Student: Which surface of the target does this nanobody cover? The target is a demethylase, and these are the sequences.

Target: MLEIDNNKEFKILRLNKQEILKIGGCGICDSCNKALSNDGFMICVLFSCYCEKCYQEWYKVAINHEEDREIEKDVYENIKSKIKT

Starting nanobody: QVQLVESGGGLVQAGGSLRLSCAASGFILSLKLMAWFRRAPGKEREFVAAIKLRRAATFYTDSVKGRFTISRDHAKNTVSLQMNSLRPEDTAVYYCAASSSGSFGALPGGEAYWGQGTRVTVSA

Tutor: It covers a hydrophobic patch around target Phe47, Ile71 and Val75, bordered by target Asp30, Asp68 and other polar residues. Numbering is sequential along each chain, not an antibody scheme, and residues are the binder's unless marked as the target's. All structures and outcomes are computed, not measured.

Student: What happens with p.Lys52Gly, p.Arg54Tyr, p.Arg55Gly and p.Phe59Trp?

Tutor: That design scores below the start, which remains the current lead. Lys52, Arg54 and Arg55 each form a salt bridge with target Asp30, while Phe59 lies against the hydrophobic patch. Removing three positive charges from CDR2 may be the cost, but no reliable pose emerges to check.

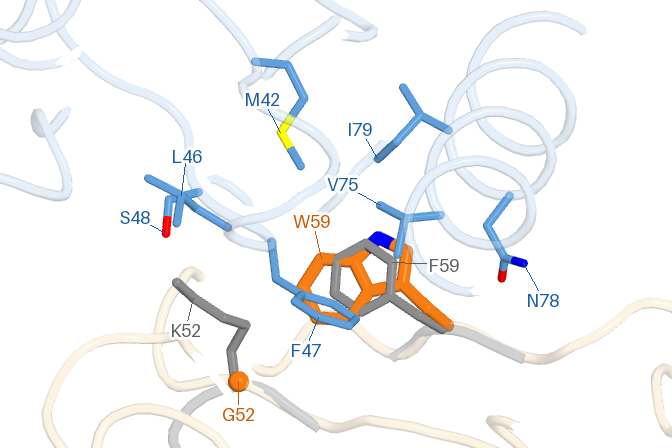
Swaps p.Phe59Trp and p.Lys52Gly overlaid on the earlier pose, with old side chains gray, new ones orange, and target residues, including Phe47 and Val75, blue. Throughout, dashed lines are the polar contacts of just the one model drawn; a bond that most other predictions lack is treated as absent in the text.

Student: And p.Gly105Ser?

Tutor: It is predicted to improve binding and becomes the current lead. This CDR3 glycine hydrogen-bonds to target Asp68 through its backbone. Serine keeps that partner and offers a hydroxyl, which plausibly suits the carboxylate.

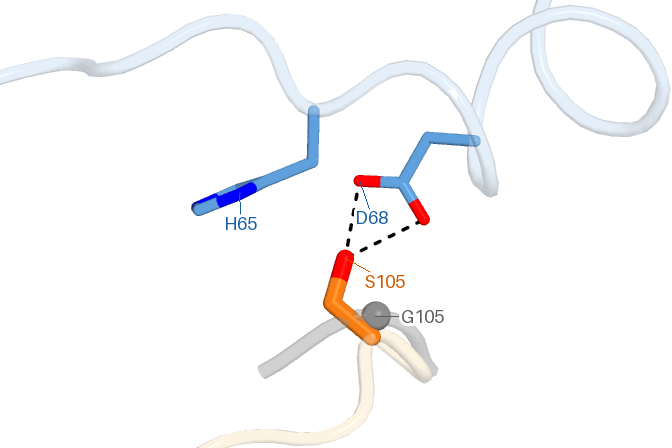
Swap p.Gly105Ser beside target His65 and Asp68.

Student: What about p.Ala50Tyr?

Tutor: It scores far below the current lead. Ala50 in CDR2 rests against target Phe47, probably leaving no room for a large ring, though the new pose is uncertain.

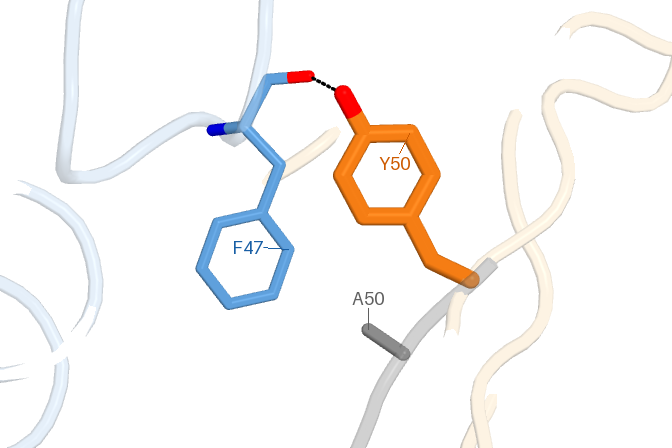
Swap p.Ala50Tyr beside target Phe47.

Student: How do p.Ser103Tyr, p.Phe104Tyr and p.Ser105Tyr fare?

Tutor: They are predicted to impair binding severely. The original CDR3 residues meet target Leu46, Phe47 and Asp68, respectively. Three tyrosines yield no dependable pose, perhaps because they crowd the loop.

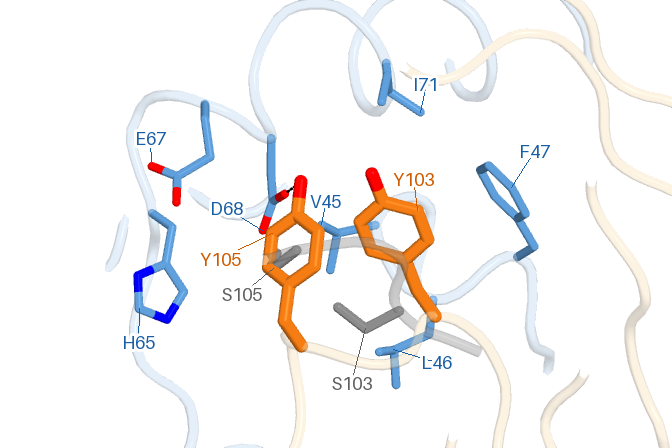
Swaps p.Ser103Tyr and p.Ser105Tyr near target Leu46, Phe47 and Asp68.

Student: What does p.Arg55Lys do?

Tutor: It is predicted to be neutral, so arginine stays. Lysine trades contacts with target Gly24 and Gly25 for target Cys26 and the backbone of target Ile28. Both side chains pair with target Asp30, which may explain the tie.

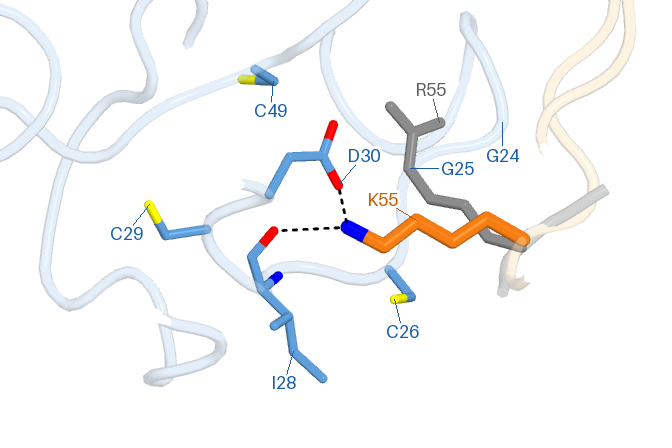
Swap p.Arg55Lys near target Gly24, Cys26, Ile28 and Asp30.

Student: And p.Thr58Asn, p.Ser101Lys and p.Ser103Asn together?

Tutor: This design scores far above the current lead and replaces it. Position 58 keeps its backbone hydrogen bond to target Lys82, 103 still touches target Leu46, and 101 has no stable partner either way. Elsewhere, Ala106 gains contacts with target Glu67 and Asp68, and Phe59 exchanges target Met42 for target Asn78. The loops may settle differently, but the credit cannot be assigned from this design alone.

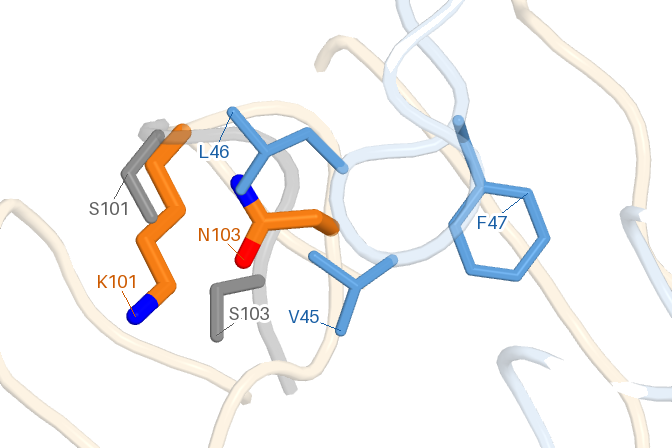
Swaps p.Ser103Asn and p.Ser101Lys with target Val45, Leu46 and Phe47.

Student: What about p.Leu33Ile, p.Ala57Pro, p.Asn103Tyr and p.Phe104Tyr?

Tutor: The set is predicted to be strongly deleterious. In the current lead, Leu33 of CDR1 touches target Phe47, Ala57 grazes target Ile23 and Gly24, and Asn103 and Phe104 meet target Leu46 and Ile71. The new shapes may fit poorly, but their placement is unresolved.

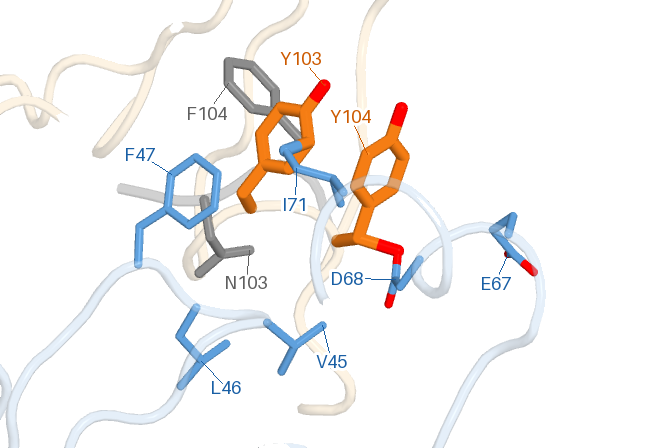
Swaps p.Phe104Tyr and p.Asn103Tyr near target Leu46 and Ile71.

Student: And p.Lys52Gly, p.Phe104Val, p.Ser105Val and p.Leu107Asp?

Tutor: They are predicted to weaken binding greatly, with no trustworthy pose. They remove the charge facing target Asp30, the ring on target Ile71 and the hydroxyl near target Asp68. Leu107, which leans on target His65, becomes an acid near an already acidic edge. Any of these could contribute.

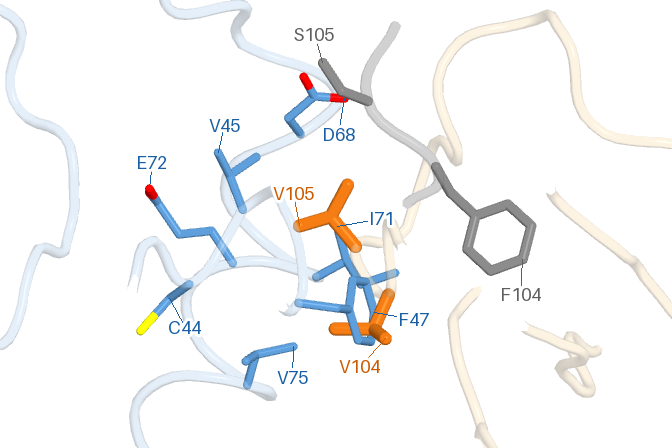
Swaps p.Ser105Val and p.Phe104Val overlaid on the earlier pose, near target Asp68 and Ile71.

Student: What does p.Asn103Ser do alone?

Tutor: It scores below the current lead, so asparagine seems useful in this setting. Both residues touch target Leu46, so that contact does not explain it. Elsewhere, Lys52 gains packing on target Phe47, while binder Phe47 loses target Ile71 and Ala106 loses target His65.

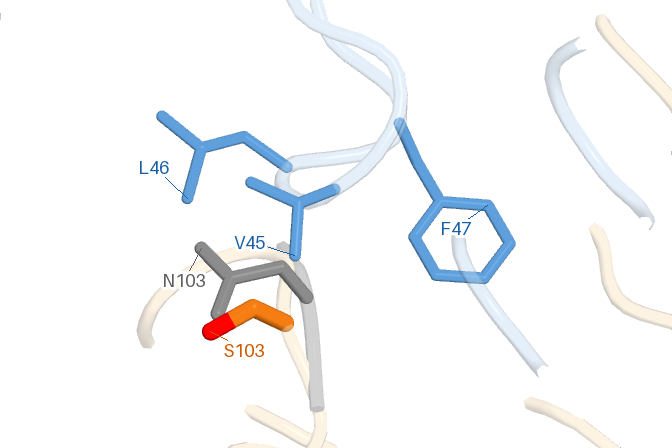
Swap p.Asn103Ser beside target Val45, Leu46 and Phe47.

Student: How about p.Lys52Leu, p.Arg55Asn, p.Gly102Met and p.Asn103Leu?

Tutor: That design scores far below the current lead and cannot be placed reliably. Two charges that pair with target Asp30 disappear, a plausible cause. Larger hydrophobic residues also replace Gly102 and Asn103, both beside target Leu46.

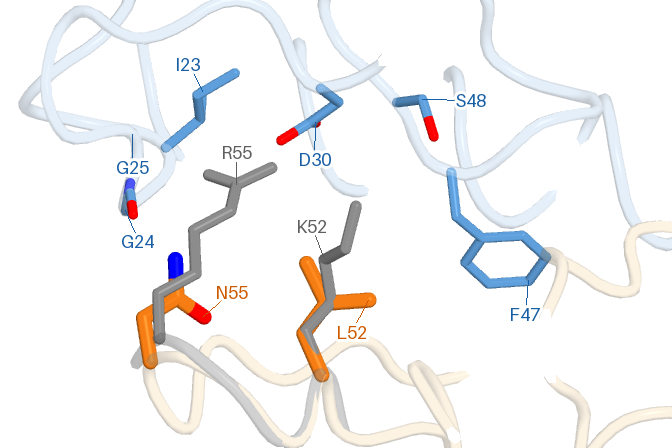
Swaps p.Arg55Asn and p.Lys52Leu overlaid on the earlier pose, near target Gly24, Asp30 and Phe47.

Student: And p.Leu33Met, p.Lys52His and p.Arg55Leu?

Tutor: These are predicted to impair binding sharply, leaving the pose uncertain. Leucine and a mostly neutral histidine are unlikely to replace the salt bridges to target Asp30, and methionine may fit target Phe47 differently from Leu33.

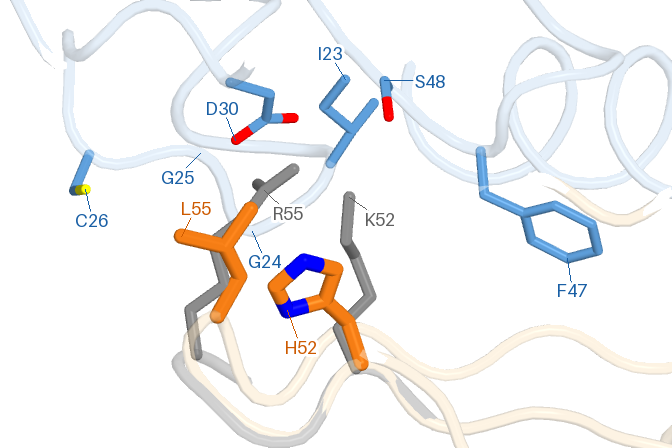
Swaps p.Arg55Leu and p.Lys52His overlaid on the earlier pose, near target Gly24, Asp30 and Phe47.

Student: What about p.Lys52Tyr by itself?

Tutor: It is predicted to be highly deleterious. Lysine reaches both target Asp30 and the backbone of target Phe47. Tyrosine gives no convincing pose, suggesting that a bulky, uncharged ring cannot do both jobs.

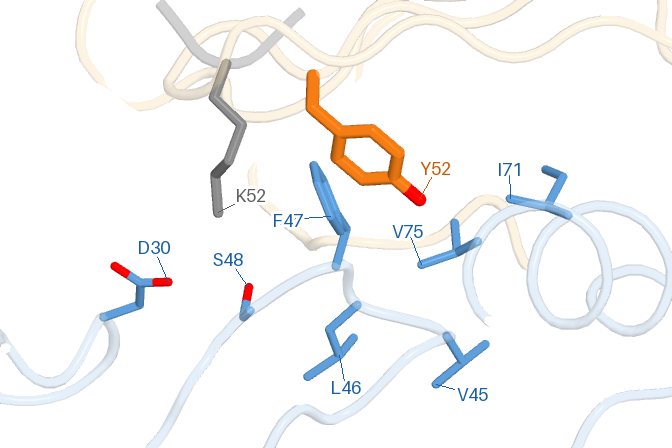
Swap p.Lys52Tyr near target Asp30, Phe47 and Ser48.

Student: And p.Ser105Gly?

Tutor: This reversal scores far below the current lead, without a settled pose. Serine's hydrogen bond to target Asp68 may matter, or glycine may loosen the loop. Both comparisons of these two residues favor serine.

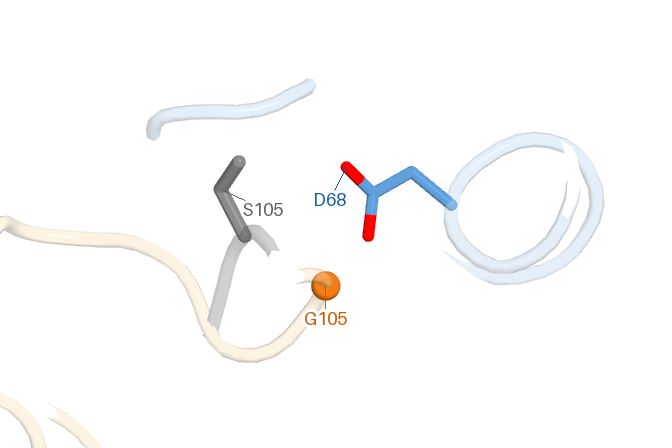
Swap p.Ser105Gly beside target Asp68.

Student: What comes of p.Leu33Met, p.Lys52Asn, p.Gly102Ser and p.Ala106Arg?

Tutor: Together they are predicted to weaken binding greatly. Before the swaps, Leu33 and Gly102 lie by target Phe47, and Ala106 nestles against target His65, Glu67 and Asp68. The new contacts are unresolved, though losing Lys52's salt bridge is again a suspect.

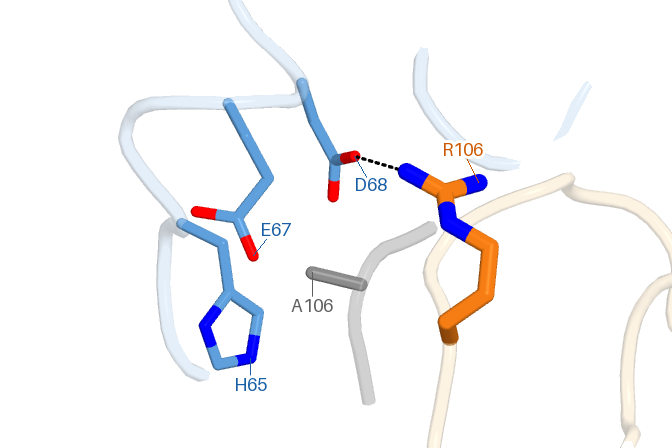
Swap p.Ala106Arg near target His65, Glu67 and Asp68.

Student: And p.Arg55Gly, p.Asn58Thr, p.Asn103Ser and p.Ala106Pro?

Tutor: The combination is predicted to be beneficial and becomes the current lead. Position 55 gives up its salt bridge to target Asp30, Ser103 and Pro106 only brush the target, and Thr58 keeps the backbone bond to target Lys82. Ser105 also loses its bond to target Asp68. Gains elsewhere may compensate: Lys32 bonds to the backbone of target Asp30, Lys52 packs against target Phe47, and Arg54 against target Cys26. No single swap can be credited.

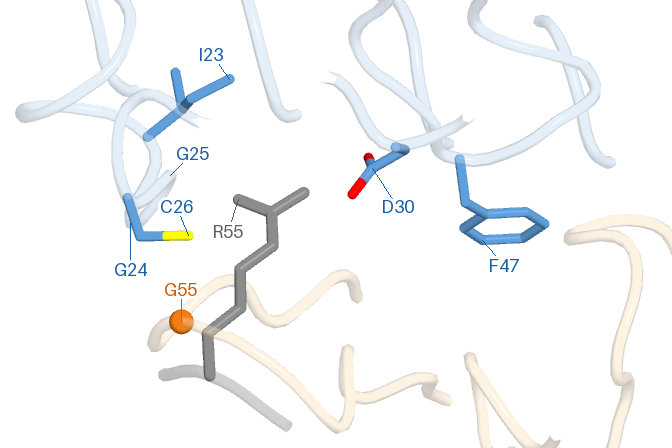
Swap p.Arg55Gly near target Gly24, Cys26 and Asp30.

Student: How do p.Lys52Asn, p.Thr58Asp and p.Ser105Lys fare?

Tutor: They score far below the current lead, although Asp58 and Lys105 add salt bridges to target Lys82 and Asp68. Asn52 still hydrogen-bonds to target Asp30 but lacks lysine's charge and its packing on target Phe47. The new ion pairs apparently cannot offset what is lost.

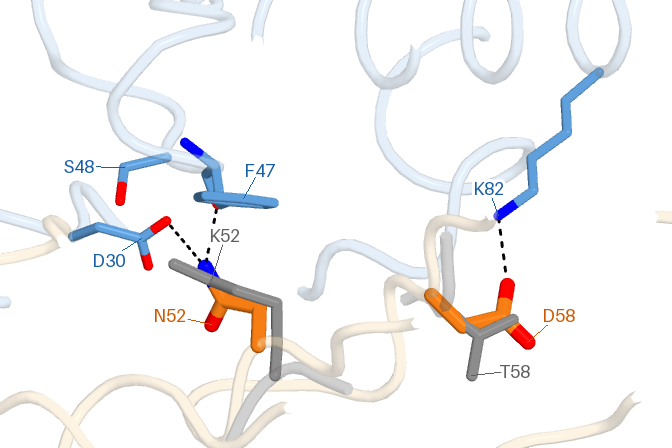
Swaps p.Lys52Asn and p.Thr58Asp with target Asp30, Phe47 and Lys82.

Student: What about p.Gly102Phe?

Tutor: It is predicted to impair binding. Glycine skims target residues 45 to 48, whereas the ring lies against target Asp30, and Lys32 loses its bond there. Covering a charged residue with a nonpolar group may be costly.

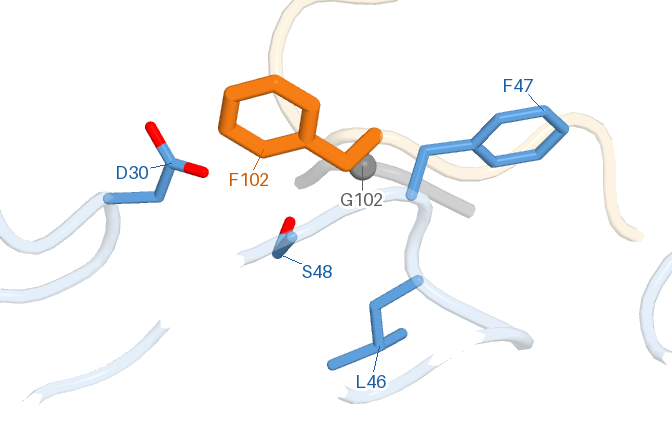
Swap p.Gly102Phe near target Asp30, Leu46 and Phe47.

Student: And p.Gly109Arg?

Tutor: It is predicted to strengthen binding and is kept. Glycine here in CDR3 has no lasting target contact. Arginine packs against and hydrogen-bonds to target His65 and forms a salt bridge with target Glu67, while Ser105 regains its bond to target Asp68. Its length and charge seem to suit this acidic edge.

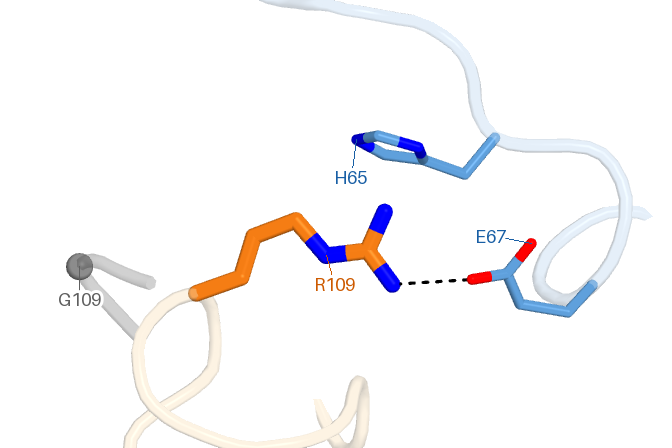
Swap p.Gly109Arg beside target His65 and Glu67.

Student: Which design is best overall?

Tutor: That one, which scores far above the start and has a confidently predicted interface. It carries p.Arg55Gly, p.Ser101Lys, p.Gly105Ser, p.Ala106Pro and p.Gly109Arg.

Its sequence: QVQLVESGGGLVQAGGSLRLSCAASGFILSLKLMAWFRRAPGKEREFVAAIKLRGAATFYTDSVKGRFTISRDHAKNTVSLQMNSLRPEDTAVYYCAASSKGSFSPLPRGEAYWGQGTRVTVSA

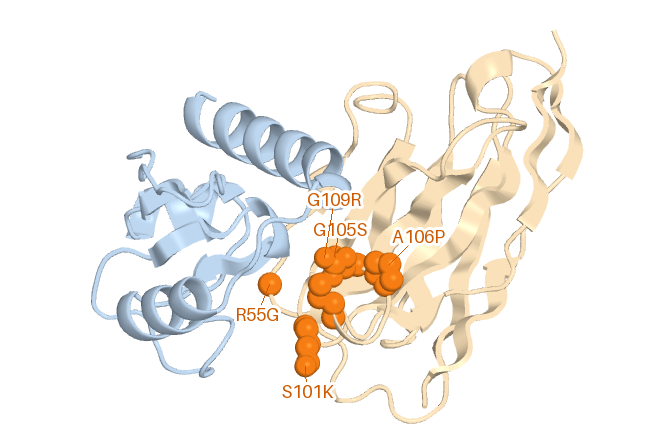
The whole final complex, with the target pale blue, the binder pale orange and side chains that differ from the start as orange spheres.

Student: So what does this target want from a binder?

Tutor: The predictions favor a hydrophobic center with positive charge at its edges. Binder Leu33, Phe47, Ala50, Phe59 and Phe104 surround target Phe47, and Phe37 covers target Ile71. Thr58, Tyr60 and Thr61 add hydrogen bonds along the target's helix. Most of these are supported by modelled contacts rather than isolated swaps.

Around target Asp30, the predictions favor Lys52, accompanied by Arg54 and Lys32, while Arg55 can be dispensable. On the other edge, they favor a small hydroxyl at 105 for target Asp68 and a long cation at 109 for target His65 and Glu67.

They disfavor replacing Lys52, since every design that does so scores lower, and they disfavor glycine at 105 and aromatic bulk at 50 or 102. Tyrosines at 103 and 104 also look unpromising, though they appear only in combinations.